# A nanobody on the helical face of a sigma subunit

The surface covered by this nanobody is mostly a stretch of helix, displaying aromatic, aliphatic and basic side chains, with an acidic patch nearby. It belongs to an RNA polymerase sigma subunit from Bacillaceae.

Target sequence: MDKIEWKEWLERMVAGDQKAFQHIYELTSKDVFRTVSFLIEDQHDVDDIVNGVYIRMWKSIAKYDPQRPFSFWLHSLVVHEIQDWRRKLWRRFRILEKNKEFWQDQFYKTDEEVLHKETRSELLELVKTLSYKHREVIIMRYFHEYSLEEIGLLVGIPIGTVKSRLHTAHRQLRKEMGKLPVEEGEKINGF

Starting nanobody: QVQLQESGGGLVQAGGSLRLSCAASGTDSSFDIMGWYRQAPGKERELVAGIDLGGEKLYADSVKSRFTISRDNAKNTVYLQMNSLKPEDTAVYYCAALTVKDDETFYWGQGTQVTVSS

Residues are numbered sequentially along each chain, without an antibody numbering scheme, and substitutions are always in the binder. Each effect below reflects how a structure prediction model rates the interface, so structures and outcomes alike are computed, not measured. Every trial is made from, and compared with, the best design so far.

## CDR2 and nearby CDR3 positions

What does G54R do in CDR2, where the glycine grazes target E41, R86, S131 and Y132?

Prediction: The variant is inferior by the score. It has no reliable pose, but a long, charged side chain may be hard to fit so close to target R86.

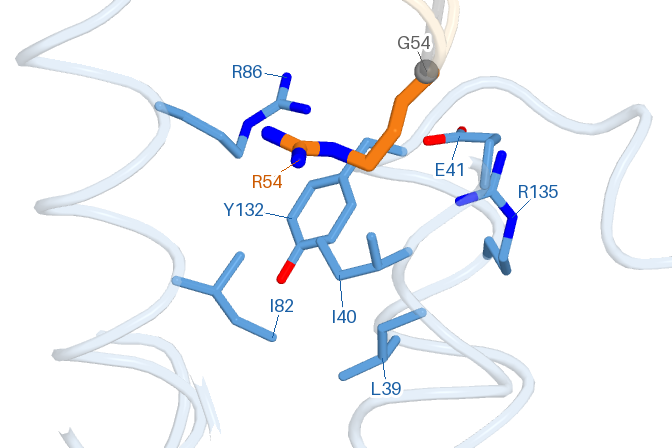
G54R overlaid on the earlier pose near target E41, R86 and Y132, with the old side chain gray, the new one orange and target residues blue. Dashes in these pictures mark polar contacts in a single prediction; the text follows the consensus of the predictions, so the two can differ.

Next door, binder L53 rests against target E41. How does L53N compare?

Prediction: The two are about level. The pose shifts and the asparagine only brushes target E41 and D45, while binder N73 gains a hydrogen bond to E41 and binder E104 a salt bridge to target R92. These may offset the lost packing. The leucine stays.

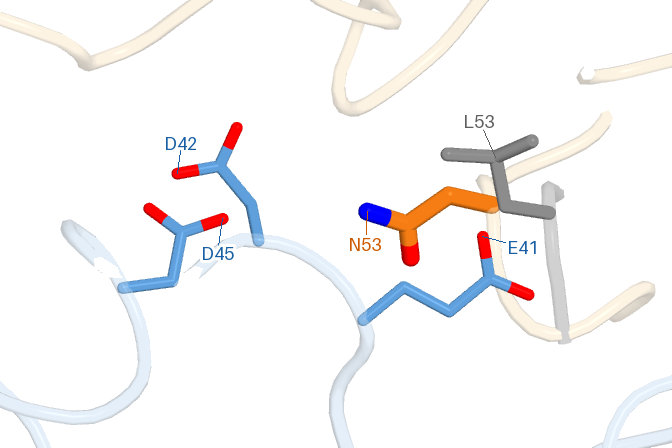
L53N beside target E41, D42 and D45.

What about G55S+A96M? G55 in CDR2 has no lasting target contact, and A96 in CDR3 lies against target F93.

Prediction: There is little change, and neither is kept. In a shifted pose, the serine meets target S131 and the methionine reaches both F93 and L96. Binder L53 picks up target D42, but binder F106 loses F93, so gains and losses may cancel.

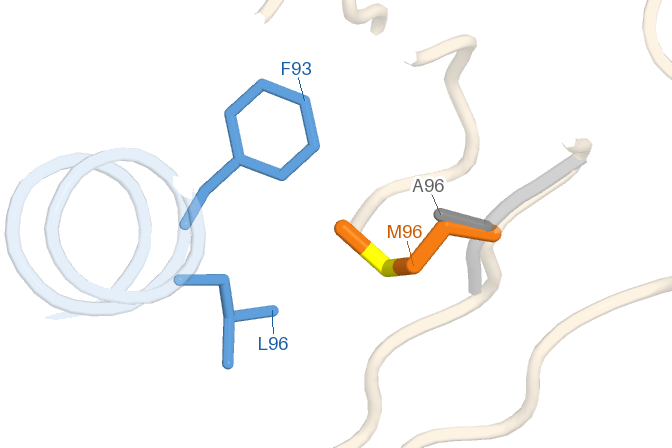
A96M near target F93 and L96, with the old binder overlaid on the new pose.

Binder D52 forms a salt bridge with target R86 and both hydrogen-bonds to and lies against W90. T99 in CDR3 has no consistent contact. What follows from D52N+T99W?

Prediction: The pair is predicted to destabilize the complex greatly, and no dependable pose emerges. Losing the charge opposite R86 is a plausible cause, though the bulky tryptophan could also be responsible.

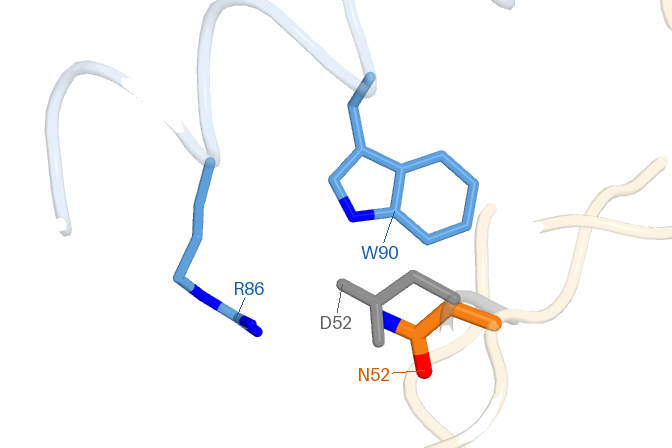
D52N with target R86 and W90.

## Opposite target W90 and F93

I33 in CDR1 nestles against target L89, W90 and F93, while G50 in CDR2 just reaches W90 and F93. How does I33R+G50R fare?

Prediction: It comes out far behind, with its placement uncertain. Both arginines would bring positive charge to a hydrophobic patch on an already basic helix, and their effects cannot be separated.

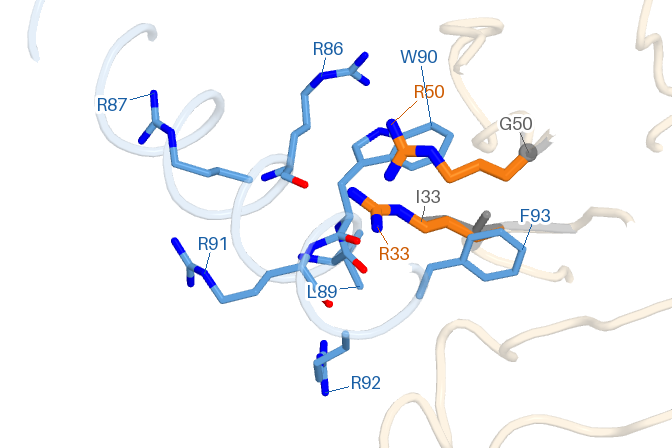
I33R+G50R overlaid on the earlier pose near target L89, W90 and F93.

And G50S+A96L, which changes that same glycine along with the alanine against target F93?

Prediction: This is a poorer predicted binder, again without a trustworthy pose. Methionine was tolerated at 96 alongside G55S, so size alone at that position is an unlikely explanation. The serine or the leucine's branched shape may be at fault.

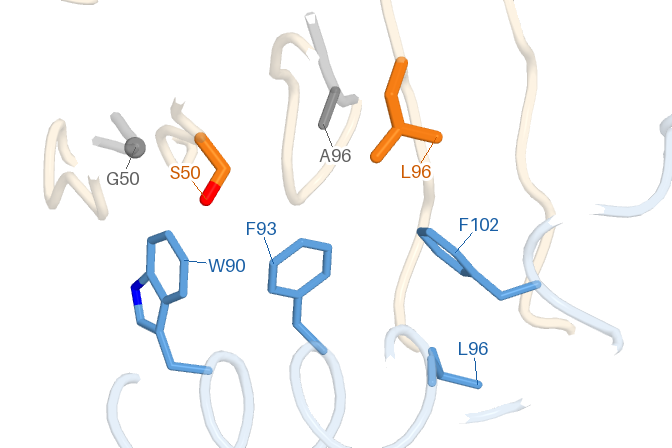
G50S+A96L near target W90, F93 and L96.

What does G50I do alone, given the glycine's light contact with target W90 and F93?

Prediction: It is expected to reduce affinity sharply, and the model cannot settle on a pose. Every replacement tried at 50 belongs to a variant that falls behind, which suggests that the glycine leaves room for the target's rings.

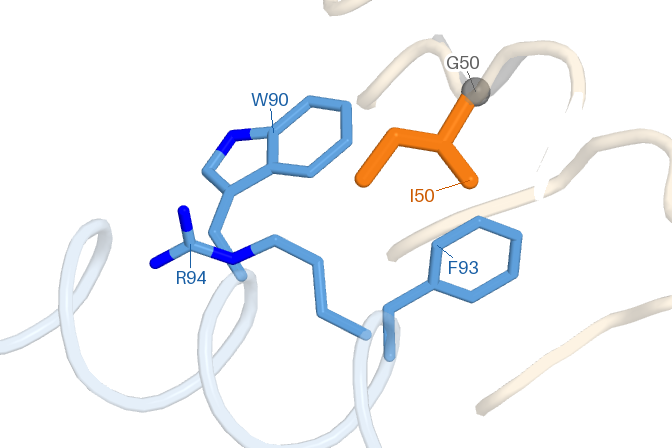
G50I overlaid on the earlier pose near target W90, F93 and R94.

G35 in CDR1 also skims target F93. What happens with G35K?

Prediction: The variant is far inferior by the score. Its pose is unresolved, but lysine would probably crowd F93 and bury a charge without a partner.

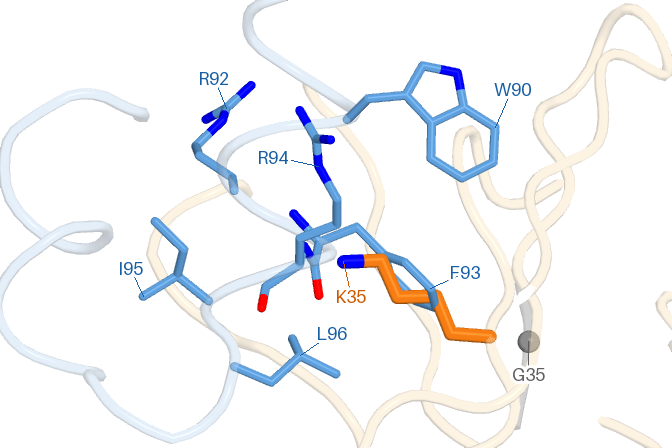
G35K overlaid on the earlier pose near target W90, F93 and L96.

## Along CDR2 and across to CDR1

What does G54A do at the glycine bordering target E41, R86, S131 and Y132?

Prediction: The score is essentially unchanged, and the glycine is retained. Alanine keeps those faint contacts and also brushes target L130 and R135. The site seems to accept a methyl group more readily than an arginine.

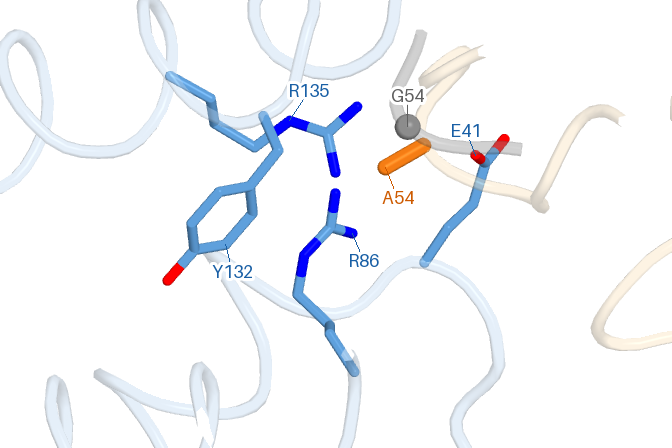
G54A among target E41, R86, Y132 and R135.

How does I51L+G54P compare, changing the same glycine and a CDR2 isoleucine that scarcely meets target W90?

Prediction: It comes out behind and lacks a credible pose. Proline restricts the backbone and might distort the loop, but a contribution from the leucine cannot be excluded.

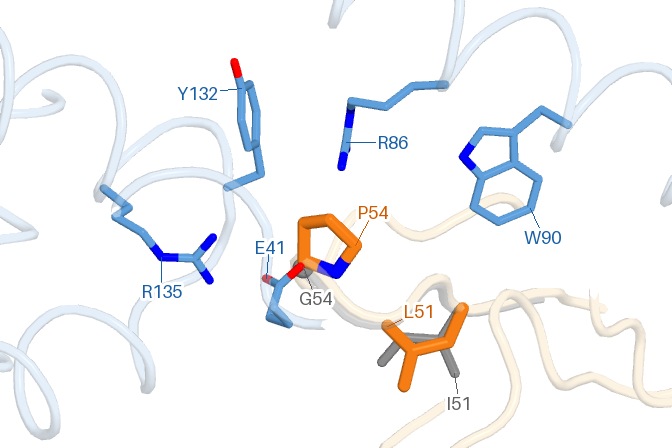
I51L+G54P overlaid on the earlier pose near target E41, R86, W90 and Y132.

Binder D52 engages target R86 and W90, and binder A96 sits against F93. What comes of D52W+A96V?

Prediction: The pair is expected to reduce affinity, with no pose firm enough to interpret. Both variants that remove the aspartate fall behind, consistent with a useful salt bridge to R86, although each carries another substitution.

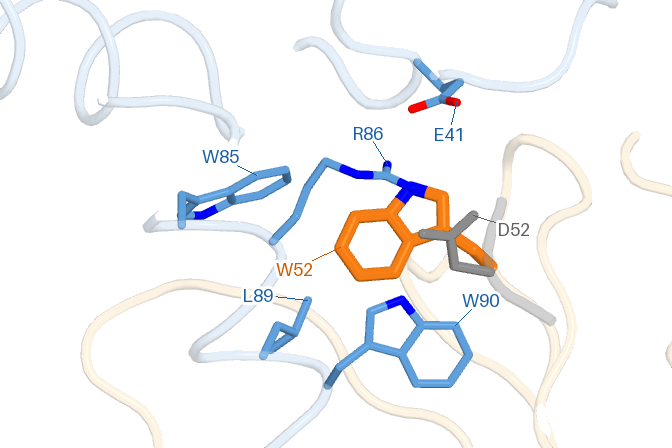
D52W near target R86, L89 and W90.

What about I33L, at the side chain that meets target L89, W90 and F93?

Prediction: The result is a poorer predicted binder, with no well-defined pose. Leucine has the same size and much the same hydrophobicity as isoleucine, so the patch may depend on where the side chain branches.

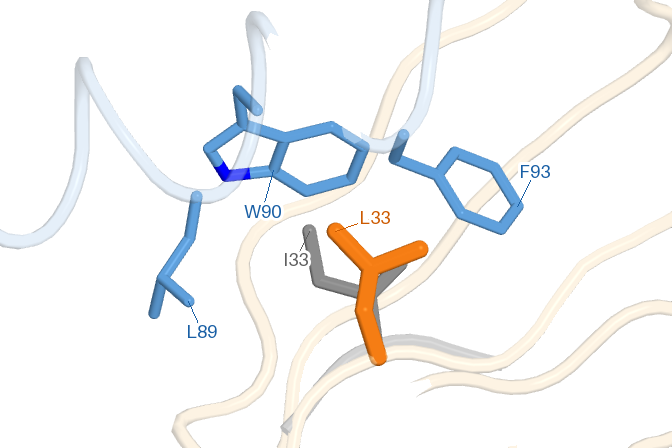
I33L overlaid on the earlier pose near target L89, W90 and F93.

## Beside target R94 and D45

L58 in CDR2 lies against target W90 and R94. How does L58E fare?

Prediction: It is predicted to stabilize the complex and becomes the best design so far. Glutamate still rests on W90 and adds a salt bridge with R94, probably because its carbon stem serves the ring while its tip pairs with the arginine. Elsewhere, binder V100 meets target F107 and binder E104 pairs with target R92.

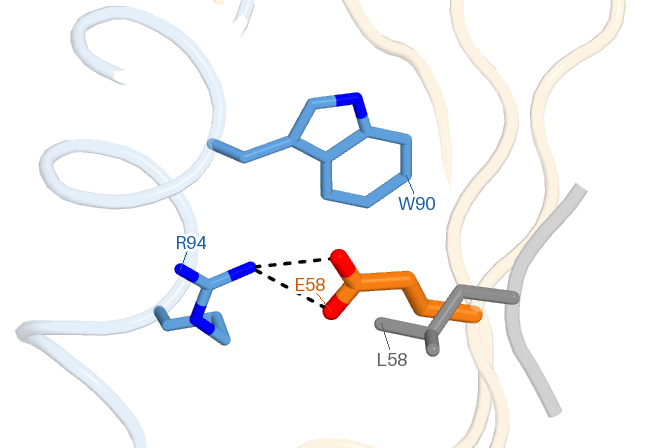
L58E with target W90 and R94.

D32 in CDR1 touches target L89 and sits near the like charge of D45. K101 in CDR3 now lies against target D42 and H44, with salt bridges to D42 and D45. What does D32N+K101R do?

Prediction: The pair is superior by the score, and both are carried forward. Asparagine keeps L89 and hydrogen-bonds to D45. Arginine retains only H44, and binder V100 loses target F107. Relief of repulsion at 32 is the likelier benefit, though this trial does not isolate it.

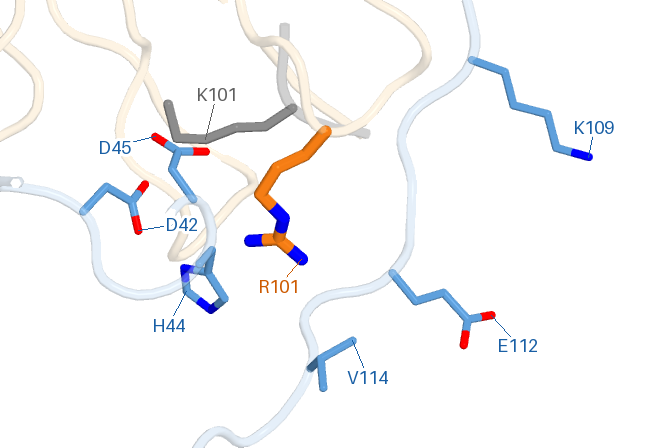
K101R near target D42, H44 and D45.

Binder N32 now hydrogen-bonds to target D45 and contacts L89. What is the effect of N32T?

Prediction: The variant comes out behind. Threonine rests on target W85 and L89, and binder V100 also meets W85, but the hydrogen bond to D45 is gone. That bond appears to be worth more than the added packing.

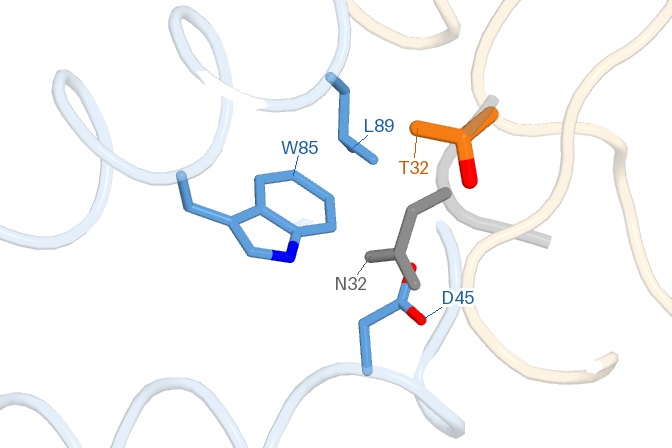
N32T with target D45, W85 and L89.

How does I33T+E58I compare? Binder I33 contacts target L89, W90 and F93, while E58 rests on W90 and pairs with R94.

Prediction: It is inferior by the score. The pose shifts, and binder V100 gains target W85. Threonine keeps W90 and F93 but loses L89, and isoleucine touches W90 and R94 without a salt bridge. Either loss could explain the decline.

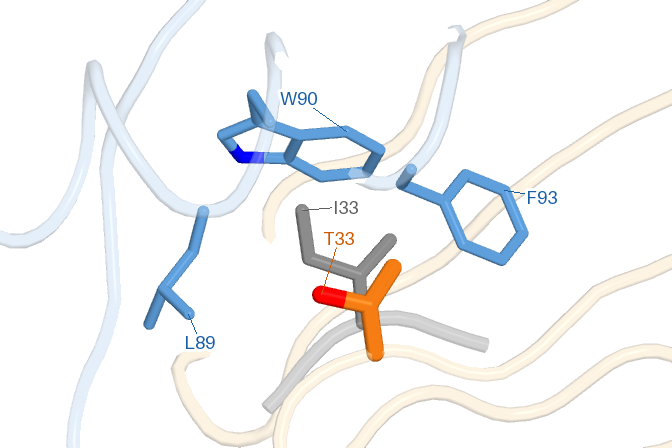
I33T near target L89, W90 and F93.

## Around target F93, L96 and L89

F106 in CDR3 leans on target F93 and L96. What happens with F106D?

Prediction: It is expected to enhance affinity and is kept. Aspartate gives up F93, stays against L96 and forms a salt bridge with target R92. Binder Y37 gains a hydrogen bond to the L96 backbone, the backbone of binder T99 bonds to R92, and binder V100 meets target W85. Anchoring CDR3 to R92 seems to outweigh the lost aromatic contact.

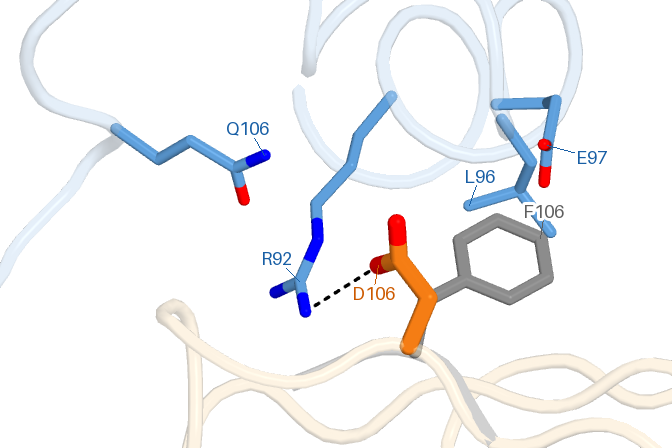
F106D near target R92, L96 and E97, with the old binder overlaid on the new pose.

What does N32D+A96R do? Binder N32 bonds to target D45 and touches L89, while A96 now only grazes target F93 and L96.

Prediction: The pair falls far behind, and the pose shifts. Aspartate keeps L89 but again faces the like charge of D45. Arginine lies against F93 and hydrogen-bonds to the backbone of target F93 and I95. Meanwhile, binder Y37 loses its bond to target L96, binder T105 its backbone bond to target R92, and binder E56 its packing against target W90. Repulsion and crowding may both contribute.

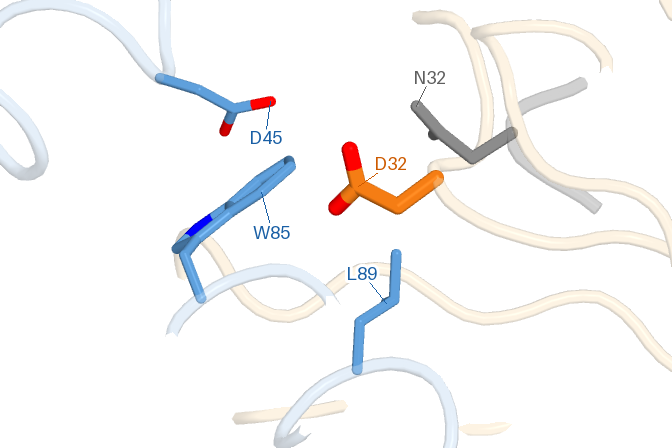
N32D beside target D45, W85 and L89.

## The whole interface

The best design overall carries D32N+L58E+K101R+F106D. It is a far better predicted binder than the start, although its modelled interface is only moderately confident.

Final nanobody: QVQLQESGGGLVQAGGSLRLSCAASGTDSSFNIMGWYRQAPGKERELVAGIDLGGEKEYADSVKSRFTISRDNAKNTVYLQMNSLKPEDTAVYYCAALTVRDDETDYWGQGTQVTVSS

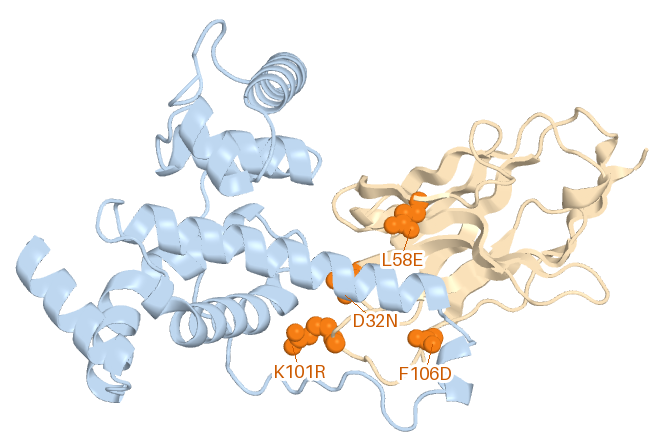
The final complex, with the target pale blue, the binder pale orange and the side chains that differ from the start as orange spheres.

The predictions favor a closely fitted hydrophobic center over target L89, W90, F93 and L96. Binder I33, Y37, L47, L98, V100 and W108 supply it, with Y37 also bonding to the target backbone. Isoleucine is preferred at 33, and glycine at 35 and 50, apparently to leave space for the target's rings. Glycine or alanine suits 54.

Around this center, the predictions favor acidic side chains facing the target's arginines: binder D52 and E56 for R86, E58 for R94, and D106 for R92. Opposite target D45, they favor a neutral hydrogen-bond donor, asparagine at 32. Arginine at 101 is compatible, but its own benefit is unproven.

The things to avoid, by these predictions, are bulky or basic side chains at 35, 50 and 54, reshaping I33, removing the acids at 52 or 58, and placing a negative charge beside target D45.